# Nanobody substitutions against a Cnuibacter physcomitrellae toxin

A glutamate on a strand of the target, a toxin from Cnuibacter physcomitrellae, stood out at this site because the starting nanobody met it with both positive and negative side chains. All structures and binding changes here came from computer prediction, and none was measured at the bench.

Target sequence: MGRTYWVQSAAKHGVAREDVMHVVDRPELVIRDFDPPRPPSTGRVDLYVGHTADGTLLEVLLDVDAVAERVTVFHAMPLRRSIAERAIRMARERQ

Starting nanobody: DVQLQASGGGSVQAGGSLRLSCVASQNLSIFSVMGWYRQVPGSQRERVALILLGVTLLAGSVEGRFTISRDNAKNSIYLQMNNLKPEDSAVYYCRASDSRDYWGQGTQVTVSS

Co-folded model of the target and the binder:
């Protein structure tokens, strides 16, 4: 049983939780260790990029605590070009 | 409803080149995700190239040899394949996506040593 937590900032841009889960389940691109941990959390910050069921392309940031088997969604919004460019650069460098 | 028509496959000797084309029935600007995938019988379809909001990523195994591009005036995306190797032999599928996935019918690429 996975534990998914949601902080209030994840709803800031009006993205529904079911839309975020659709993206996480069917990502177009996943970049692990996208950002450094966000104190006080020590979790890995991962980026998920994908479509909602209605076709909106989202960027979703997850705080991943692998030891606690816990994932926290703290950011979700329509994908920005700058984030796509950074994600693609990181994916290319890590291949 | 969107239709994708893939073409340009064929047989070529190792070291050769091919250019695949994929023509869409609608303006490409409606798609935020486009790409090329390939499949060998008995394996899962693998991504070869991705265009995400106009930013491109090639799979590591083809980087430096393949190039993806698009021509909006012709509603087409292309895969230029240079320095082909036998392991590149596969059926190649183009993809475009918004809320739905659209796939081309596939075009066979066969590279002989």
């Amino acid at each position: 049983m996975g534990r998914t937590y949601w902080v209030q900032s994840a709803a800031k841009h009006g993205v529904a939780r079911e839309d975020v889960m659709h993206v996480v389940d069917r990502p177009e691109l996943v970049i692990r260790d996208f950002d450094p941990p966000r104190p006080p959390s020590t979790g890995r910050v991962d980026l998920y990029v994908g479509h909602t069921a209605d076709g909106t392309l989202l960027e979703v940031l997850l705080d991943v605590d692998a030891v606690a088997e816990r994932v926290t969604v703290f950011h979700a919004m329509p994908l920005r070009r700058s984030i796509a460019e950074r994600a693609i650069r990181m994916a290319r460098e890590r291949q | 409803d969107v239709q994708l028509q893939a073409s340009g496959g064929g047989s070529v000797q190792a070291g050769g080149s091919l250019r695949l084309s994929c023509v869409a029935s609608q303006n490409l600007s409606i798609f935020s995700v486009m790409g090329w995938y390939r499949q060998v019988p008995g394996s899962q379809r693998e991504r070869v190239a991705l265009i995400l909001l106009g930013v491109t990523l090639l799979a590591g195994s083809v980087e430096g040899r393949f190039t993806i591009s698009r021509d909006n005036a012709k509603n087409s995306i292309y895969l230029q394949m240079n320095n082909l190797k036998p392991e590149d032999s596969a059926v190649y599928y183009c993809r475009a996506s918004d809320s739905r996935d659209y796939w081309g019918q596939g075009t066979q690429v066969t590279v002989s040593s």

Numbering runs sequentially along each chain, not by an antibody scheme. The binder's CDR1 and CDR3 loops faced the target's Glu28 and His51, while CDR2 reached from its strands along the helix running from Arg81 to Arg92. Each design was made from, and compared with, the best so far: the incumbent.

## 1. Leu58 to Pro

The binder's Leu58, in CDR2, hydrogen-bonded through its backbone to the target's Gln95. Upon substitution with Pro, the complex was predicted to form far less readily, and the starting design stayed. No reliable pose emerged. Proline lacks an amide hydrogen and restricts the backbone, either of which could have disrupted this stretch.

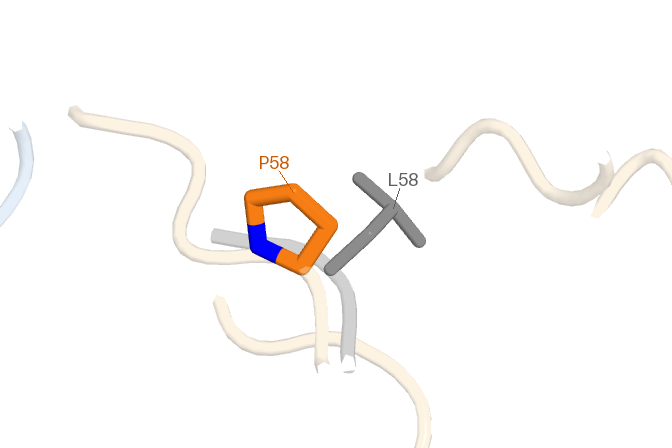
Leu58 to Pro, overlaid on the earlier pose, with the old side chain gray, the new one orange and no target residue (blue in other close-ups) near enough to draw. Each close-up shows one of several predicted models, with close polar atoms joined by dashes; the discussion ignores those that don't recur across predictions.

## 2. Ser97 to Asp

Asp replaced Ser97 in CDR3, which grazed the target's Glu28 and His51. The predicted hold was far looser, and the substitution was dropped. The binder found no convincing placement. A larger side chain may have crowded this spot, with repulsion from Glu28 a possible further cost.

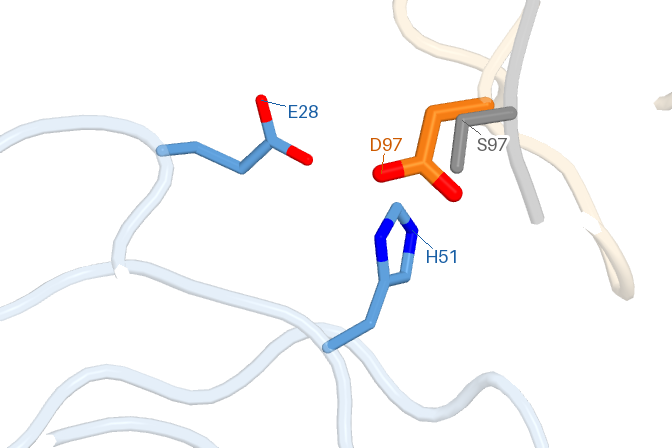
Ser97 to Asp, overlaid on the earlier pose, with target Glu28 and His51.

## 3. Leu53 to Asp

Leu53 in CDR2 rested against the target's Leu57, Leu79 and Arg81, with a backbone hydrogen bond to Arg81. In the Asp variant, modelled binding was stronger, and this became the incumbent.

Asp53 only skimmed those residues. The binder's Leu52 traded target Leu79 and Ala84 for Ile88, Ser99 reached target Ala53, and Asp98 lost its backbone bond to His51. A short acid near the positive Arg81 plausibly helped, although this model showed no steady salt bridge.

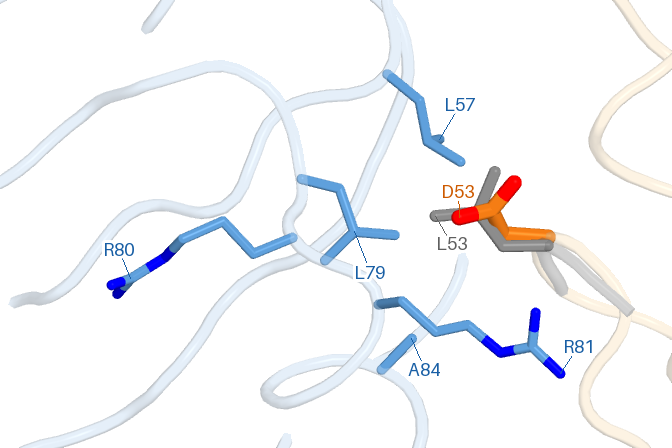
Leu53 to Asp, with target Leu57, Leu79, Arg80, Arg81 and Ala84.

## 4. Asp53 to Tyr

The new Asp53, lightly touching the target's Leu57, Leu79 and Arg81, was changed to Tyr. The complex was predicted to form much less readily, so Asp stayed. No dependable pose was found. Tyrosine removed the charge and added a ring that may have been too bulky here.

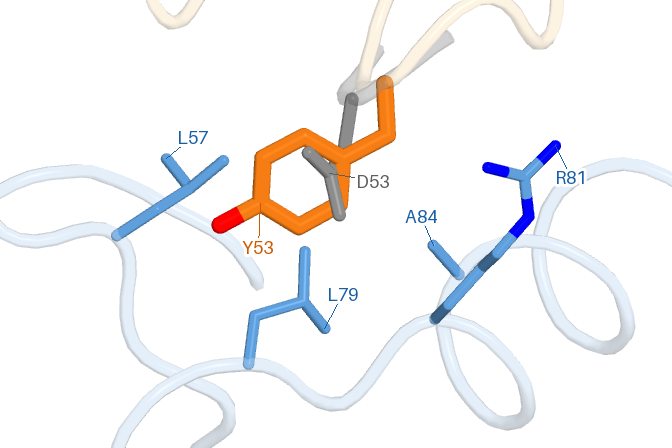
Asp53 to Tyr, with target Leu57, Leu79, Arg81 and Ala84.

## 5. Ser32 to Ile

Ser32 in CDR1, which brushed the target's Leu57, became Ile. The computed grip loosened sharply, and Ser was kept. With no trustworthy pose, the cause remained uncertain. A branched hydrophobic residue might seem suited to a neighboring leucine, but it may have lacked room or distorted the loop.

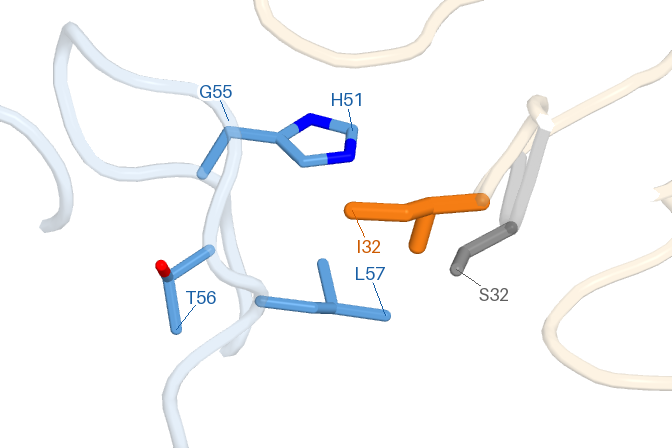
Ser32 to Ile, overlaid on the earlier pose, with target His51, Gly55, Thr56 and Leu57.

## 6. Val55 to Ser

Val55 in CDR2 lay against Arg81, Glu85 and Ile88 on the target's helix. The Ser variant was predicted to bind more strongly and took over as incumbent.

Ser55 retained only the Ile88 contact. Valine had held a nonpolar group beside charged residues, and a smaller, polar side chain probably suited that setting better, even though it touched less of the target.

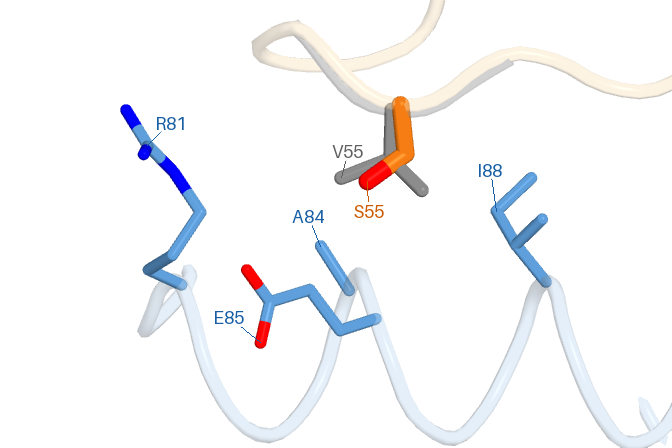
Val55 to Ser, with target Arg81, Ala84, Glu85 and Ile88.

## 7. Ser97 to Asn

Ser97, still at the fringe of the target's Glu28 and His51, was changed to Asn. The complex was expected to form far less readily, and the incumbent stood.

Asn97 pressed against His51 and hydrogen-bonded to it, and the binder's Ser99 gained target Asp54. However, Val33 lost target Leu57, Leu52 lost target Leu29, and Ser99 lost a hydrogen bond to the backbone of target Ala53. Since neutral Asn and charged Asp both fared badly, size was the likelier shared problem.

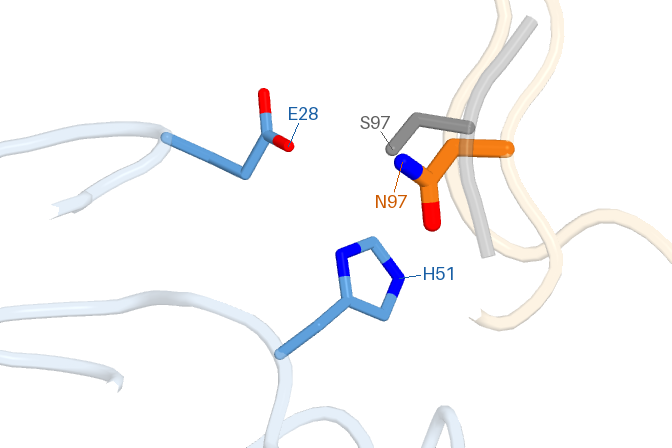
Ser97 to Asn, with target Glu28 and His51.

## 8. Asp53 to Glu

In the incumbent, Asp53 now made a salt bridge and a backbone hydrogen bond with the target's Arg81. Lengthening it to Glu loosened the predicted hold, so Asp remained.

Glu53 lay against target Leu57 and Ala84 instead. The binder's Leu52 moved from target Leu29 and Leu57 to Leu79 and Ala84, and Glu63 gained a hydrogen bond to Gln95. Negative charge alone seemed insufficient: the extra methylene probably spoiled the geometry with Arg81.

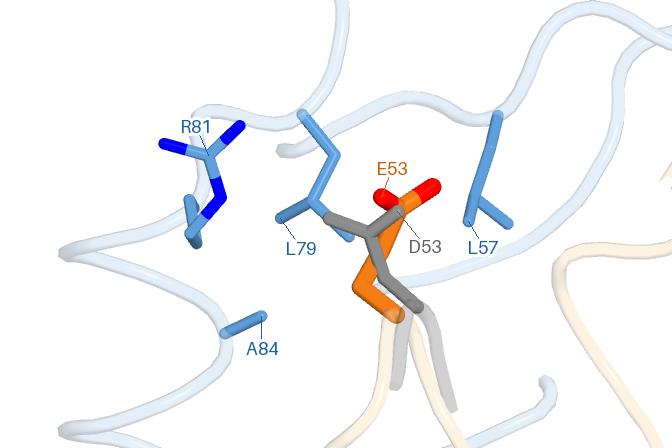
Asp53 to Glu, with target Leu57, Leu79, Arg81 and Ala84.

## 9. Leu57 to His

The binder's own Leu57, in CDR2, nestled against the target's Ile88, Ala91 and Arg92. In the His variant, computed binding was much weaker, and Leu was retained.

His57 kept those neighbors and added a hydrogen bond to Gln95, but the pose shifted and the binder's Leu52 lost target Leu29. A flat, polar ring probably fitted this largely nonpolar patch less well than leucine.

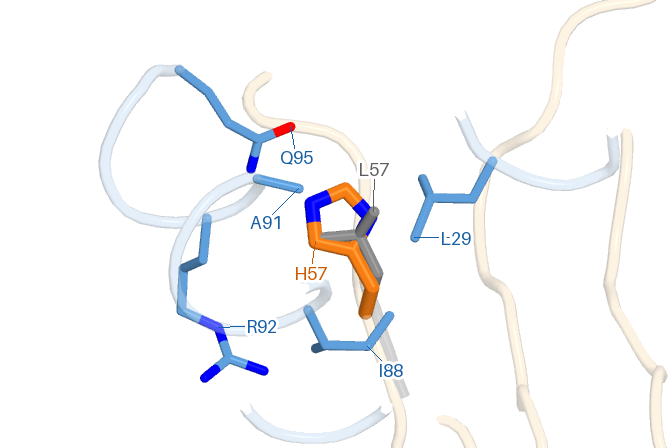
Binder Leu57 to His, with target Leu29, Ile88, Ala91, Arg92 and Gln95.

## 10. Asp101 to Ser

Asp101 in CDR3 had no persistent target contact in the incumbent. Upon substitution with Ser, the modelled complex formed less readily, and Asp was kept.

Ser101 likewise made no lasting contact, while the binder's Ser97 gained a hydrogen bond to Glu28 and Asp98 regained its backbone bond to His51. These contacts did not explain the decline. Lost attraction to the target's nearby Arg26 was one possibility.

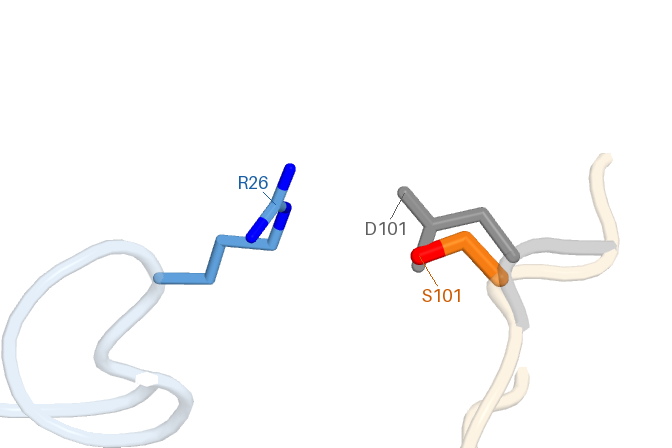
Asp101 to Ser, with target Arg26.

## 11. Ser99 to Gly

Gly replaced Ser99 in CDR3, which leaned on the target's Ala53 and hydrogen-bonded to its backbone. The predicted hold tightened, making this the new incumbent.

Gly99 only grazed target His51, Thr52 and Gly55. The binder's Asp53 gained target Leu79, while Asp101 came close to the like-charged Glu28. The contacts gave no clear explanation, though glycine's flexibility may have let CDR3 settle more comfortably.

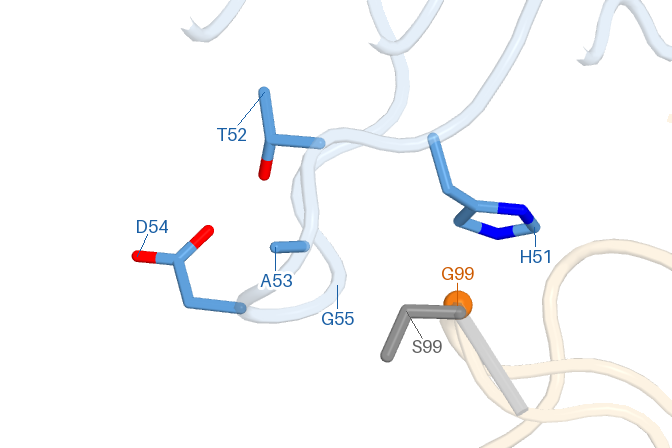
Ser99 to Gly, with the target stretch from His51 to Gly55.

## 12. Val33 to Ile

Val33 in CDR1 sat against the target's Glu28 and His51. The Ile variant was predicted to bind more weakly and was set aside.

Ile33 touched the same residues, but the binder's Leu52 lost target Leu29, and Asp53 lost both Leu79 and its backbone bond to Arg81. Even this modest added bulk may have nudged CDR2 out of position.

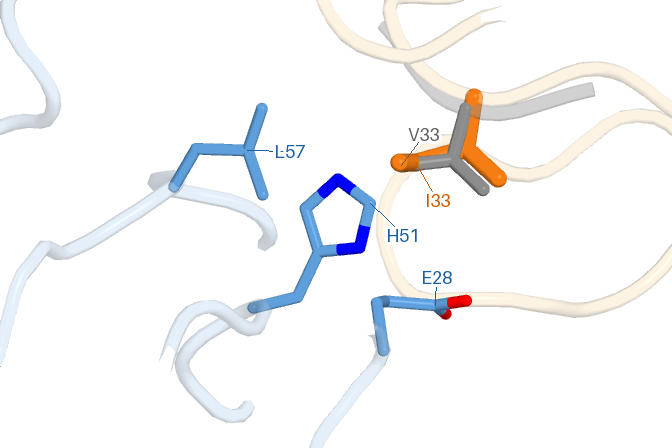
Val33 to Ile, with target Glu28, His51 and Leu57.

## 13. Leu58 to Val

Leu58, still bonded through its backbone to the target's Gln95, became Val. The complex was predicted to form about as readily, so the incumbent was unchanged.

Val58 preserved the bond, although the binder's Glu63 no longer rested against Arg92 and Asp101 moved away from Glu28. Taken with the proline result, this suggested that an ordinary backbone mattered more here than the exact side chain.

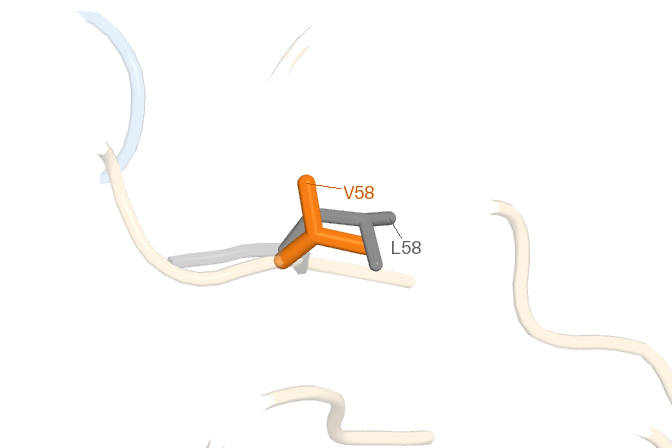
Leu58 to Val, with no target residue near enough to draw.

## 14. Leu52 to Ala

Leu52 in CDR2 lay among the target's Leu29, Val49, Leu57 and Ile88. Trimming it to Ala left the computed hold far looser, and Leu stayed.

The pose shifted, placing Ala52 against target Ala84 and Glu85. The binder's Ser29 and Ser32 reached Arg81 and Tyr37 hydrogen-bonded to Glu28, but Val33 lost Glu28 and His51, and Asp53 lost Leu79. Leucine had probably anchored the binder by filling a hydrophobic hollow that alanine was too small to occupy.

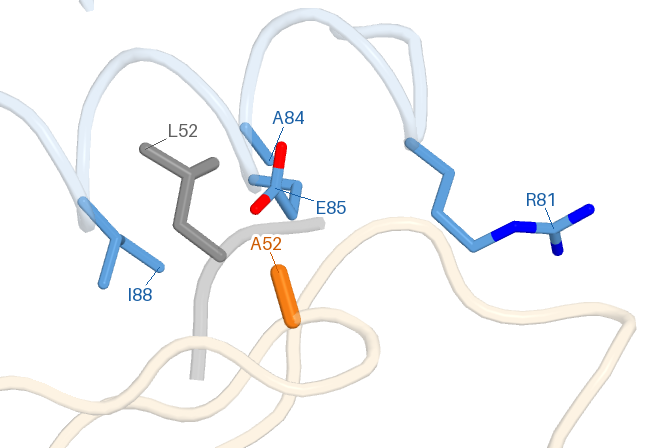
Leu52 to Ala, with the old binder overlaid on the new pose and target Arg81, Ala84, Glu85 and Ile88 drawn.

## 15. Ala59 to Thr

Ala59 in CDR2 made only glancing contact with the target's Gln95. In the Thr variant, predicted binding was about as strong as in the incumbent, which stayed. Thr59 also just brushed Gln95, so its added bulk and hydroxyl apparently found little to engage.

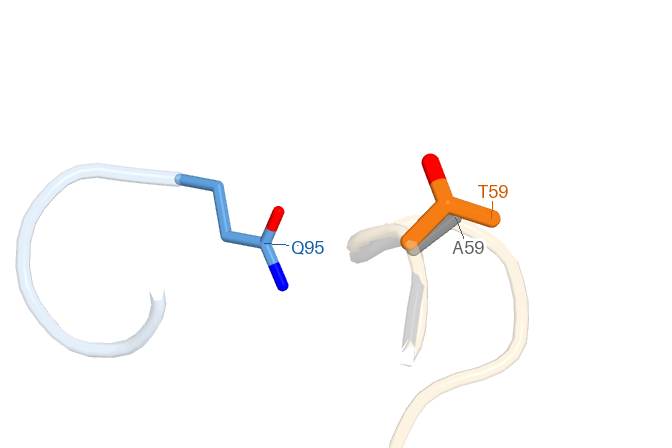
Ala59 to Thr, with target Gln95.

## 16. Ala59 to Ser

The same Ala59, at the edge of the target's Gln95, was changed to Ser. The modelled complex formed about as readily, and Ala remained. Ser59 stayed marginal to Gln95, its hydroxyl apparently adding nothing. The binder's Asp53 lost target Leu79 without evident cost.

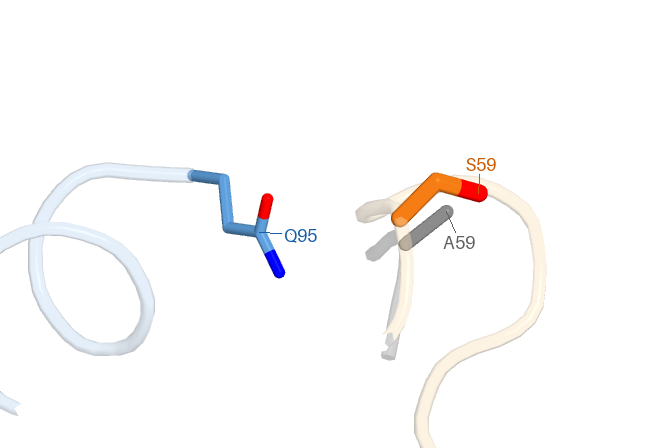
Ala59 to Ser, with target Gln95.

## 17. Ala59 to Gly

Gly removed the methyl group of Ala59 beside the target's Gln95. The expected hold was neither appreciably tighter nor looser, and the incumbent stood. Gly59 still skimmed Gln95. The position seemed too peripheral for the choice among small residues to matter.

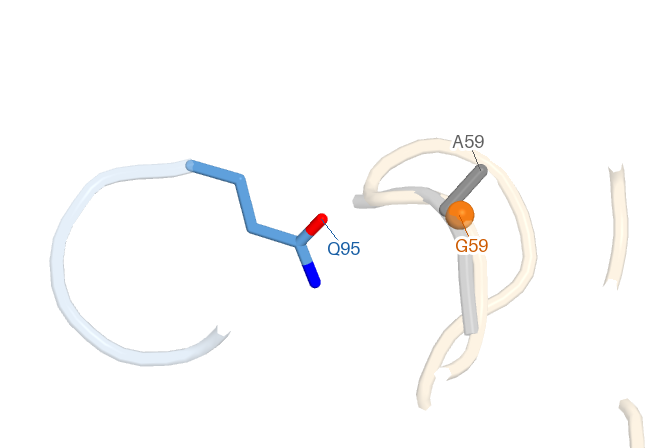
Ala59 to Gly, with target Gln95.

## 18. Val33 to Tyr

Val33, resting on the target's Glu28 and His51, was enlarged to Tyr. This variant was predicted to bind far more weakly and was not kept.

Tyr33 held both contacts and added a hydrogen bond to Glu28. The binder's Leu52 exchanged target Leu29 for Leu79 and Ala84, while Asp53 lost Leu79 and its backbone bond to Arg81. The losses echoed those with Ile, suggesting that bulk here displaced CDR2 at a cost the new bond could not repay.

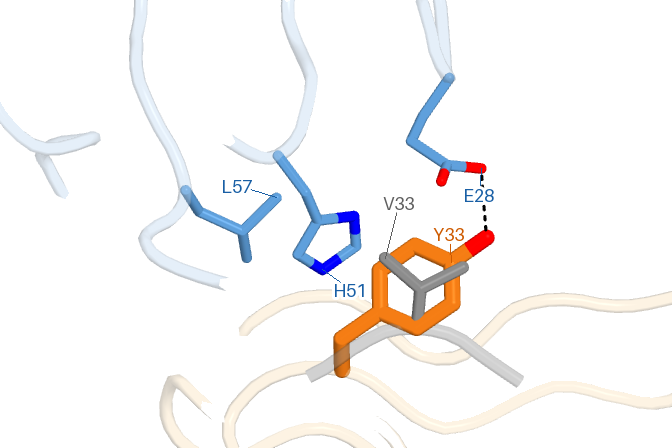
Val33 to Tyr, with target Glu28, His51 and Leu57.

## The resulting design

Design 11 was the best overall, carrying Leu53 to Asp, Val55 to Ser and Ser99 to Gly. It was predicted to bind far better than the starting nanobody, with a confidently modelled interface.

Final sequence: DVQLQASGGGSVQAGGSLRLSCVASQNLSIFSVMGWYRQVPGSQRERVALILDGSTLLAGSVEGRFTISRDNAKNSIYLQMNNLKPEDSAVYYCRASDGRDYWGQGTQVTVSS

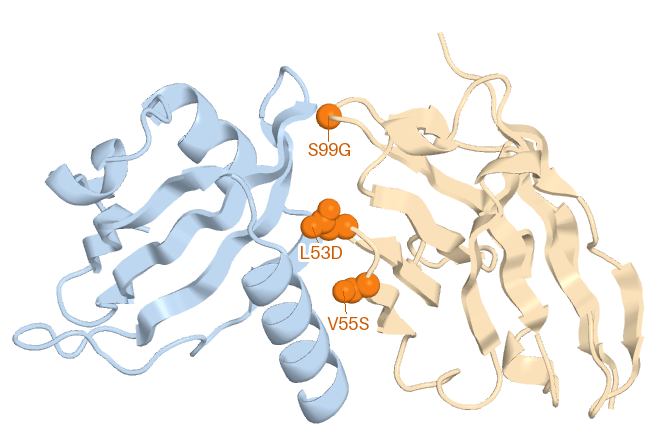
The whole final complex, with the target pale blue, the binder pale orange and the side chains that differ from the start as orange spheres.

## What this target wants from a binder

The predictions favored leucines as hydrophobic anchors: binder Leu52 among target Leu29, Val49, Leu57 and Ile88, and binder Leu57 against Ile88, Ala91 and Arg92. Between them, they preferred a short acid at binder position 53, facing Arg81, and a small polar residue at 55, beside Ile88. Compact residues did best in the other loops: Ser32, Val33, Ser97 and Gly99.

Charge pairs completed the modelled interface. Binder Asp101 bridged to target Arg26 and was preferred to Ser despite lying near Glu28. Binder Arg95 paired with Glu28 and Glu63 with Arg92, Arg47 hydrogen-bonded to the Glu28 backbone, and the Thr56 backbone bonded to Arg92, though those positions were never varied. Binder position 58 kept its backbone bond to Gln95 with Leu or Val, and 59 accepted every small residue tried.

The predictions argued against proline at 58, shrinking Leu52, a polar ring at 57, and extra bulk at 32, 33, 53 or 97. A new hydrogen bond was a poor guide on its own: Asn97, His57 and Tyr33 each made one while other contacts slipped, and each was predicted to bind far more weakly.